Shaping a nanobody against a SET domain protein

A glutamate in a loop near the end of the target chain meets a lysine, a methionine, a tyrosine and a serine of the starting binder. The target is a SET domain-containing protein from an unclassified Aureispira, possibly one domain of it, and the binder is a nanobody. All structures and changes in binding described here come from computation, not measurement.

Target sequence: MSQQIPHIFVAHSTLHGQGVFTGAKINAGSIIEICPILYLPKNDIVALQTTIINDYYFEWGTNLDAGALALGYGSIYNHSFKPNAYYNVDMENNTLSIYALRTITPGDEITINYNGDPEDDSPLWFESK

Starting nanobody: QVQLQESGGGLVQPGGSLRLSCAASGSDHEIINMGWYRQTPGNQRELVATIFSGGNTKYADSLKGRFTISRENAENTVYLQMNSLKPEDTAIYYCKYMDVEPDEDYRSYWGQGTQVTVSS

Structure prediction before any mutation:
């Protein structure tokens, strides 16, 4: 299952590379996108460690030893420690969903905290390098 | 308004087990996560475990394998199963709850805490 609200779009981000933006107001608590995932078995994760994909997949599986590449715009949302959105994983249906954490103003970039918890200010692994 | 009721703390011998529970009431919004933190005197609260609305979990590295967080969705209740308890696990354990209030913002709530004491 996939779903994407109207008026979100990809554009150049002042944060990093490309980002996802909204042309319309998004109310707090609203769903923004349901992203299907491309499942990455454990052996694929090992093979991908030297590729750019290593920086984009989410941990997945009951033992968290597999990965998922979020499709749709799911791998384009940029990180913020003051995010306006959050993500929720559904391992039963193999989706990653983006929800508004607070009301998002037209023109704003939609951001998530890659640590999962919007209040988790732990350094990201790629920032430690 | 959300109310959090923690229970299950107490005095236990080293090597023993306890099961903490946290029941959330008054919530009619979508949960982002629920979890457990602990605090010793003079220190900041530290993460123990979090369970997210999708069922995935996160644990503090030092507690991996000894503690298990679980959730009963029908009653908005999370549990922390604590096994192989050690004196250094002595702390006040706090429940944390996070949701989004529609058309407003997200919210975080903390319980009052439950004391866990591990001593011989």
């Amino acid at each position: 299952m996939s779903q994407q609200i109207p008026h979100i779009f990809v554009a150049h981000s002042t944060l990093h590379g490309q980002g996802v933006f909204t042309g319309a107001k998004i109310n707090a608590g609203s769903i923004i996108e349901i992203c299907p995932i491309l499942y990455l078995p454990k052996n694929d994760i090992v093979a991908l460690q030297t590729t750019i994909i290593n920086d984009y997949y989410f941990e997945w599986g009951t033992n968290l030893d597999a990965g998922a590449l979020a499709l749709g715009y799911g791998s384009i949302y940029n990180h913020s420690f003051k995010p306006n959105a959050y993500y929720n994983v559904d391992m039963e249906n193999n989706t990653l969903s983006i929800y508004a954490l607070r009301t998002i103003t037209p023109g704003d970039e939609i951001t998530i905290n890659y640590n999962g918890d919007p209040e988790d200010d732990s350094p990201l692994w790629f920032e430690s390098k | 308004q959300v109310q959090l009721q923690e229970s299950g703390g107490g005095l236990v011998q080293p090597g023993g087990s306890l099961r903490l529970s946290c029941a959330a009431s008054g919530s009619d919004h979508e949960i982002i996560n629920m979890g457990w933190y602990r605090q010793t005197p003079g220190n900041q609260r530290e993460l123990v475990a979090t369970i997210f609305s999708g069922g995935n979990t996160k644990y503090a590295d030092s507690l991996k394998g000894r503690f298990t967080i679980s959730r009963e969705n029908a009653e908005n209740t999370v549990y922390l199963q604590m096994n192989s308890l050690k004196p250094e696990d002595t702390a006040i354990y706090y429940c944390k709850y996070m949701d989004v209030e529609p058309d407003e913002d997200y919210r975080s709530y903390w319980g009052q805490g439950t004391q866990v004491t591990v001593s011989s």

Residues are numbered sequentially along each chain, not by an antibody scheme. That glutamate is the target's Glu119, part of an acidic loop flanking the strands that carry its Tyr86, Asn88 and Tyr99.

The first variant changes the binder's CDR3: Glu101 to Met, Pro102 to Leu and Tyr106 to Leu. Glu101 and Pro102 only graze the target's Ala28, whereas Tyr106 lies against the target's Leu101, Arg102 and Glu119, hydrogen bonding to Glu119 and, through its backbone, to Leu101. The predicted outcome, compared with the start, is a large loss. No reliable pose emerges. The tyrosine's many contacts make its removal the likeliest cause, though it is not isolated.

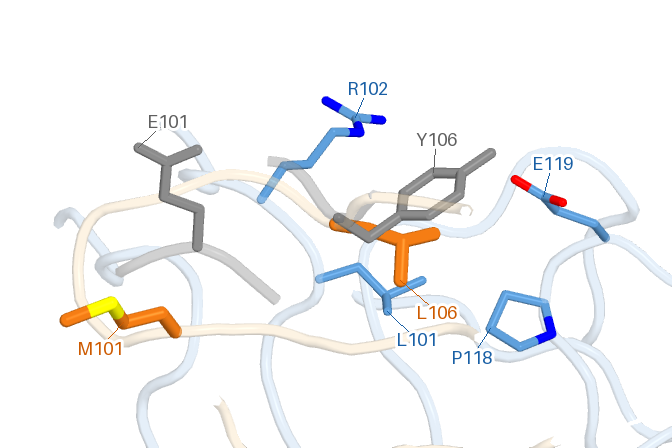
Tyr106 to Leu and Glu101 to Met near target Leu101, Arg102 and Glu119, with old side chains gray, new ones orange and target residues blue. Dashes in these pictures mark polar contacts in a single prediction; only those that persist from model to model count as bonds in the text.

The next variant pairs Tyr106 to Gly with Met98 to Ile, also in CDR3, where the methionine rests on the target's Pro118 and Glu119. These changes should make binding much weaker. The model cannot place the binder with confidence, perhaps because two supports for Glu119 are altered together.

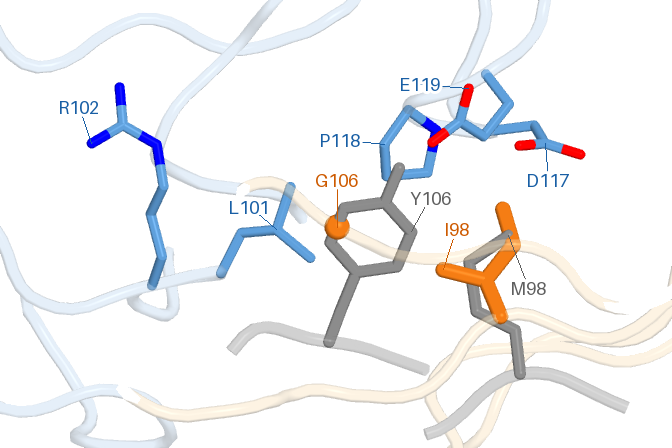
Tyr106 to Gly and Met98 to Ile near target Leu101, Pro118 and Glu119.

In CDR1, Ile32 packs against the target's Tyr86. Carrying Ile32 to Thr, the binder is predicted to interact far more weakly than the start. Threonine still reaches Tyr86, and some new packing appears elsewhere, but the binder's Asn33 loses its hydrogen bond to target Asp117, and its Lys58 loses a salt bridge to target Asp120. The larger, nonpolar isoleucine may seat the binder so that these bonds can form.

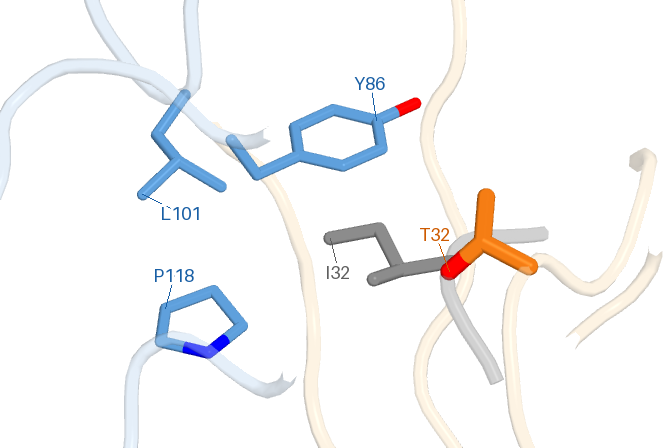
Ile32 to Thr near target Tyr86 and Pro118.

Another variant combines Ile32 to Phe, Glu104 to Met and Tyr106 to Arg. It replaces the two packing residues just described and a CDR3 glutamate that skims the target's Ala28, Arg102 and Thr103. The computed result against the start is a heavy loss. With no trustworthy pose, the cause cannot be assigned.

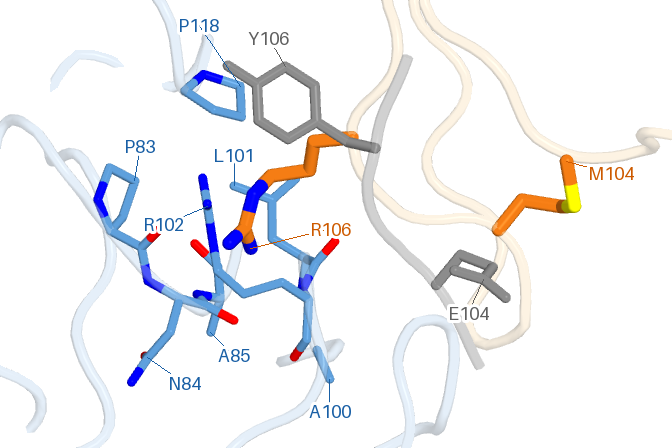
Tyr106 to Arg and Glu104 to Met, laid onto the earlier pose, near target Leu101 and Arg102.

Asp103 in CDR3 packs against and hydrogen bonds to the target's Asn27, while its backbone pairs with that of target Ala28. Changing Asp103 to Leu should leave binding about the same. Only the hydrogen bond to Asn27 disappears, which suggests that it contributes little.

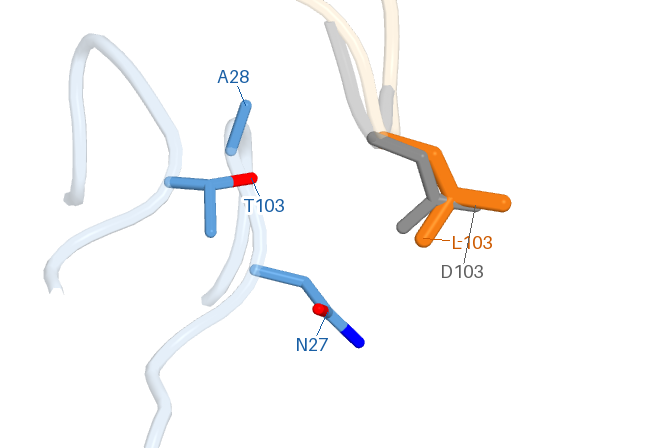
Asp103 to Leu near target Asn27 and Ala28.

Asp103 to Gly removes that side chain altogether. With it, the binder forms a modelled interaction stronger than that of the start. Only the backbone bond to target Ala28 remains, so the contacts do not explain the gain, although glycine may let the loop turn with less strain. This becomes the best design so far.

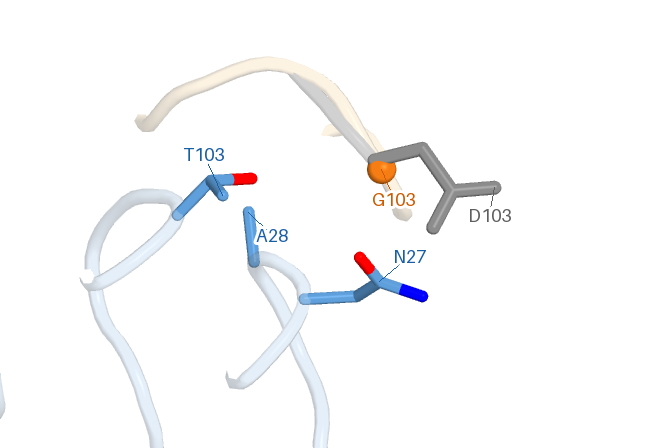
Asp103 to Gly near target Asn27 and Ala28.

Lys58 to Arg alters the CDR2 residue that forms the salt bridge with target Asp120. Against the best design so far, the predicted outcome is a wash. Arginine keeps the bridge and adds packing on target Asn115, so either positive side chain seems to serve. Lysine is retained.

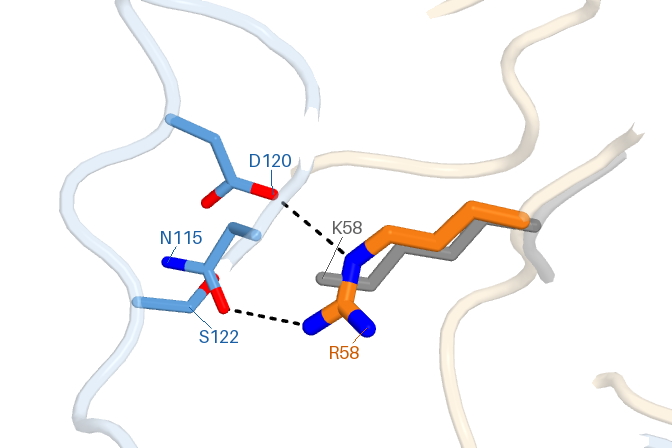
Lys58 to Arg near target Asn115 and Asp120.

The next changes are Phe52 to Glu, Asn56 to Arg and Ser108 to Met. In CDR2, Phe52 covers the target's Gly116 and Asp117, and Asn56 touches its Val89; in CDR3, Ser108 hydrogen bonds to target Glu119. Together the changes should weaken binding greatly. No dependable pose results. Placing a negative charge by the acidic loop and removing a hydrogen bond donor could both contribute.

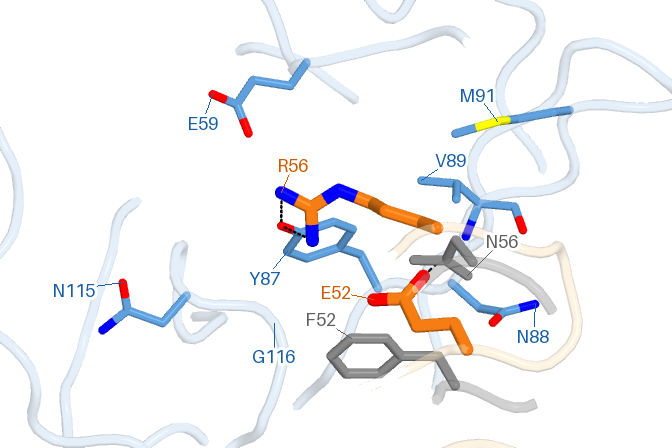
Asn56 to Arg and Phe52 to Glu near target Val89 and Gly116.

Met98 to Phe, Val100 to Leu and Asp105 to Trp enlarge three CDR3 residues. Met98 lies on target Pro118 and Glu119, Val100 nestles among target Ala28, Gly29, Tyr86 and Leu101, and Asp105 forms a salt bridge with target Arg102. This binder's predicted interaction is far weaker than that of the best design so far. The pose shifts, bringing Phe98 onto target Asp117, Leu100 onto Tyr86 and Pro118, and Trp105 onto Ala28, while the binder's Ile32, Asn33 and Phe52 lose contacts. The original fit probably cannot hold this much bulk.

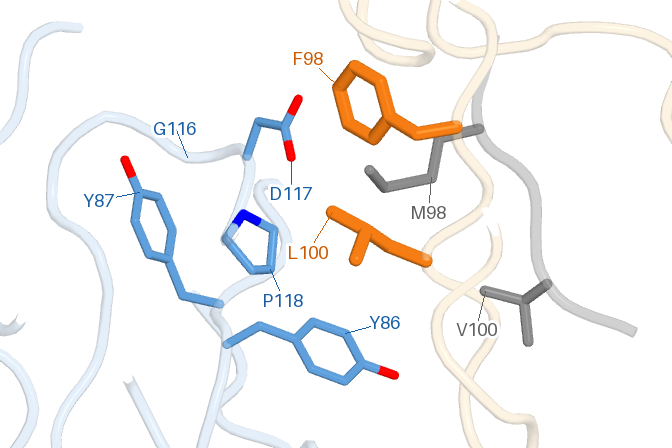
Val100 to Leu and Met98 to Phe near target Tyr86, Asp117 and Pro118, with the old binder laid onto the new pose.

Ser53 to Ile and Gly54 to Asp change CDR2 where both residues hydrogen bond to target Asn88, the glycine through its backbone. The computed outcome is a large loss relative to the best design so far. Ile53 hardly reaches Asn88, and Asp54 packs against target Asn88 and Val89, bonding to the latter's backbone. Both original bonds are gone, suggesting that larger side chains disturb this close approach.

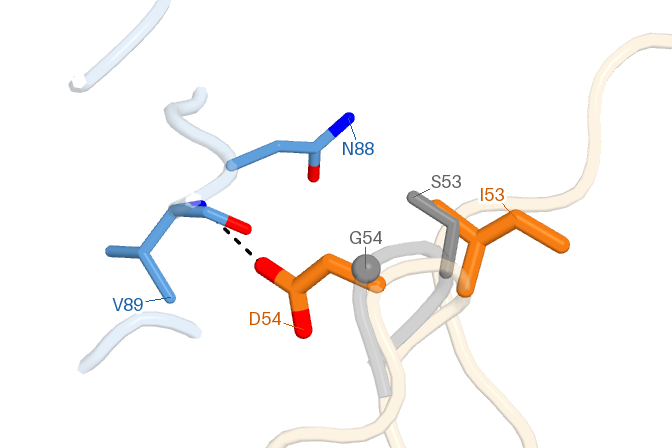
Gly54 to Asp and Ser53 to Ile near target Asn88 and Val89.

Phe52 to Ile, made alone, replaces the ring over target Gly116 and Asp117. It should make binding much weaker. The binder no longer finds a convincing pose. A flat ring can lie along the exposed backbone of a glycine, which branched isoleucine presumably does poorly despite being hydrophobic.

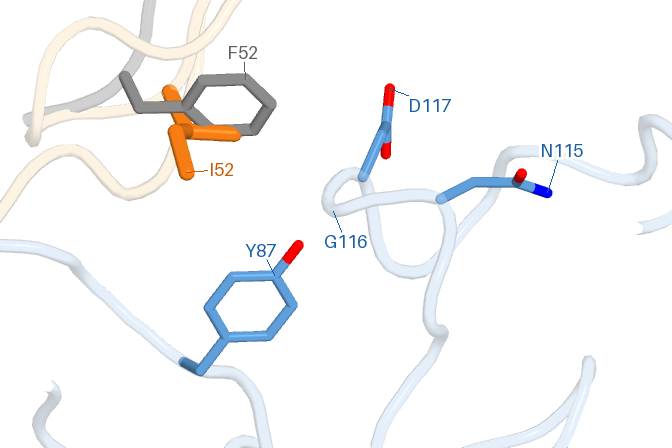
Phe52 to Ile near target Gly116 and Asp117.

Asp28 to Ile and His29 to Gly, at CDR1 positions without lasting target contact, are next combined with Pro102 to Leu, where proline brushes target Ala28. Carrying these, the binder is expected to interact more strongly than the best design so far. Leu102 packs against target Ser30, and the binder's Asp105 now packs on target Arg102, though its Val100 and Tyr106 lose some packing. Leucine's reach is a plausible cause, but the CDR1 changes could act indirectly. All three are carried forward.

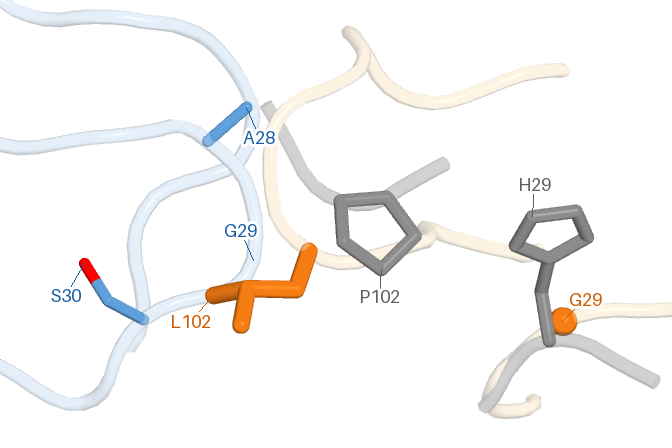
Pro102 to Leu and His29 to Gly, with target Ala28, Gly29 and Ser30.

Glu30 to Arg changes another CDR1 residue with no consistent contact, and Ser53 to Gly removes the hydroxyl bonded to target Asn88. The predicted outcome over the best design so far is a gain. Arg30 lies against target Tyr99, while Gly53 only skims Asn88. Arginine pairs well with aromatic rings and may suit this acidic target, but neither change is tested alone. Both are kept.

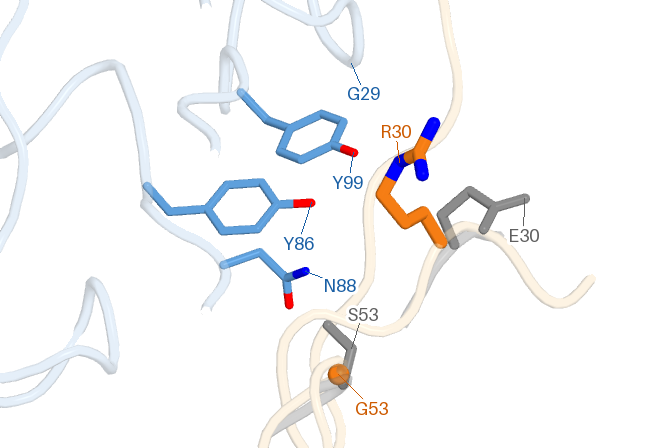
Glu30 to Arg and Ser53 to Gly near target Tyr99 and Asn88.

The binder's Ile32 now touches target Pro118 as well as Tyr86. Changing Ile32 to Arg should weaken binding. Arginine makes no stable contact, and the binder's Val100 leaves Tyr86, although its Ile31 and Met98 move onto that ring. As with threonine, a polar side chain seems ill suited here.

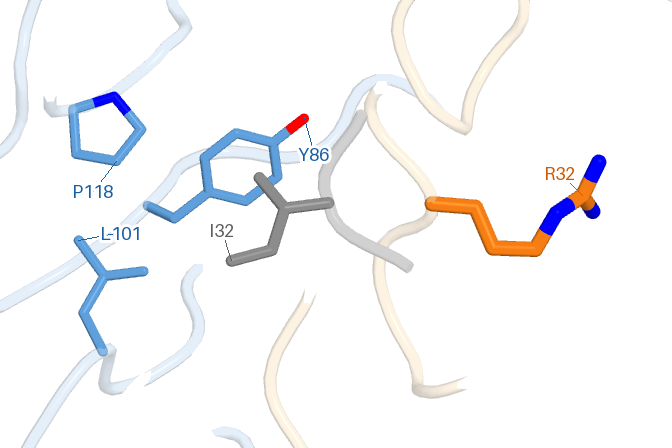
Ile32 to Arg near target Tyr86 and Pro118.

Gly53 to Phe and Gly103 to Asp add side chains where the binder grazes target Asn88 and pairs with the backbone of target Ala28. The modelled interaction is weaker than that of the best design so far. Phe53 gains no real contact, Asp103 regains its bond to target Asn27, and the binder's Ile32 slips off target Pro118. This agrees with the earlier preference for Gly103, though Phe53 may share the responsibility.

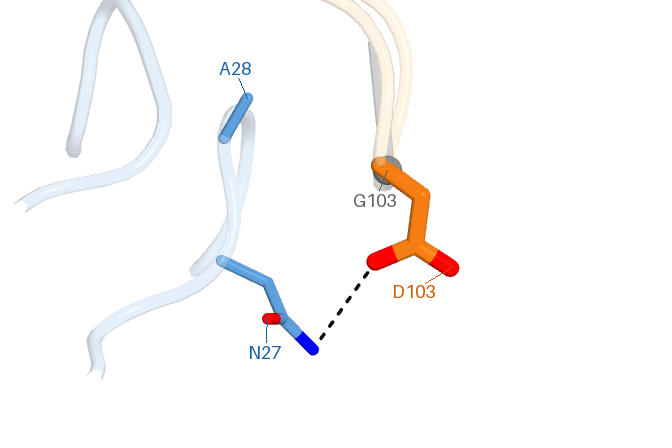
Gly103 to Asp near target Asn27 and Ala28.

Gly54 to Leu, Gly103 to Ser and Asp105 to Thr replace the glycines bonded to target Asn88 and Ala28 and the aspartate packed against target Arg102. The computed outcome, beside the best design so far, is a loss. Leu54 packs against target Asn88, Val89 and Asp90, but both glycines' backbone bonds vanish, Thr105 makes only glancing contact, and the binder's Leu102 leaves target Ser30. New contacts, including a backbone bond from binder Glu104 to target Thr103, apparently do not compensate.

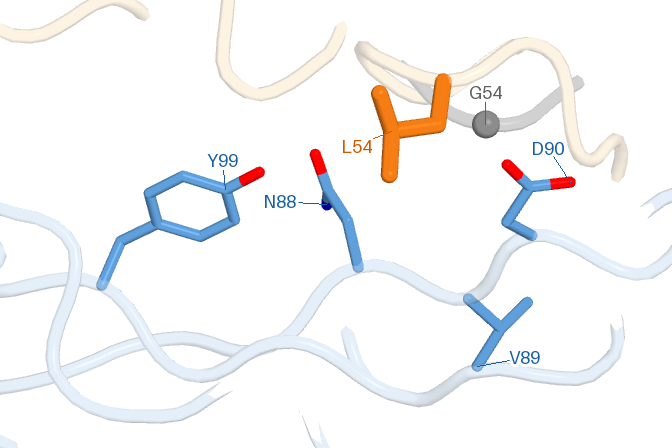
Gly54 to Leu near target Asn88, Val89 and Asp90.

The best design overall carries Asp28 to Ile, His29 to Gly, Glu30 to Arg, Ser53 to Gly, Pro102 to Leu and Asp103 to Gly. It is predicted to bind far better than the start, with a confidently modelled interface.

Final nanobody: QVQLQESGGGLVQPGGSLRLSCAASGSIGRIINMGWYRQTPGNQRELVATIFGGGNTKYADSLKGRFTISRENAENTVYLQMNSLKPEDTAIYYCKYMDVELGEDYRSYWGQGTQVTVSS

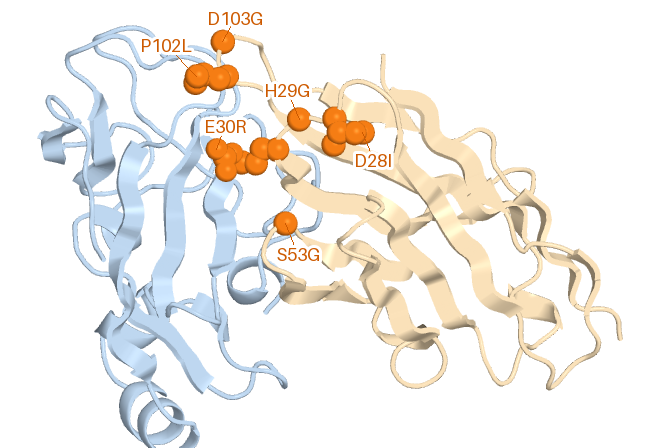
The final complex, with the target pale blue, the binder pale orange and the side chains that differ from the start as orange spheres.

The predictions favor a binder that meets the target's acidic loop with positive charges and hydrogen bond donors: Lys96, Tyr106 and Ser108 for target Glu119, Asn33 for target Asp117, and Lys or Arg at 58 for target Asp120. They favor Phe52 over target Gly116, and moderately sized nonpolar residues, Ile32, Met98 and Val100, around target Tyr86 and Pro118. Glycine suits binder position 103 and, less certainly, 53 and 54. The binder's Arg30 and Leu102 extend the interface to target Tyr99 and Ser30, though each is supported only in combination. The changes to avoid are a polar residue at binder position 32, loss of the ring at 52 and, judging from combined changes, replacement of Tyr106 or extra bulk at 53, 54, 98, 100 and 105.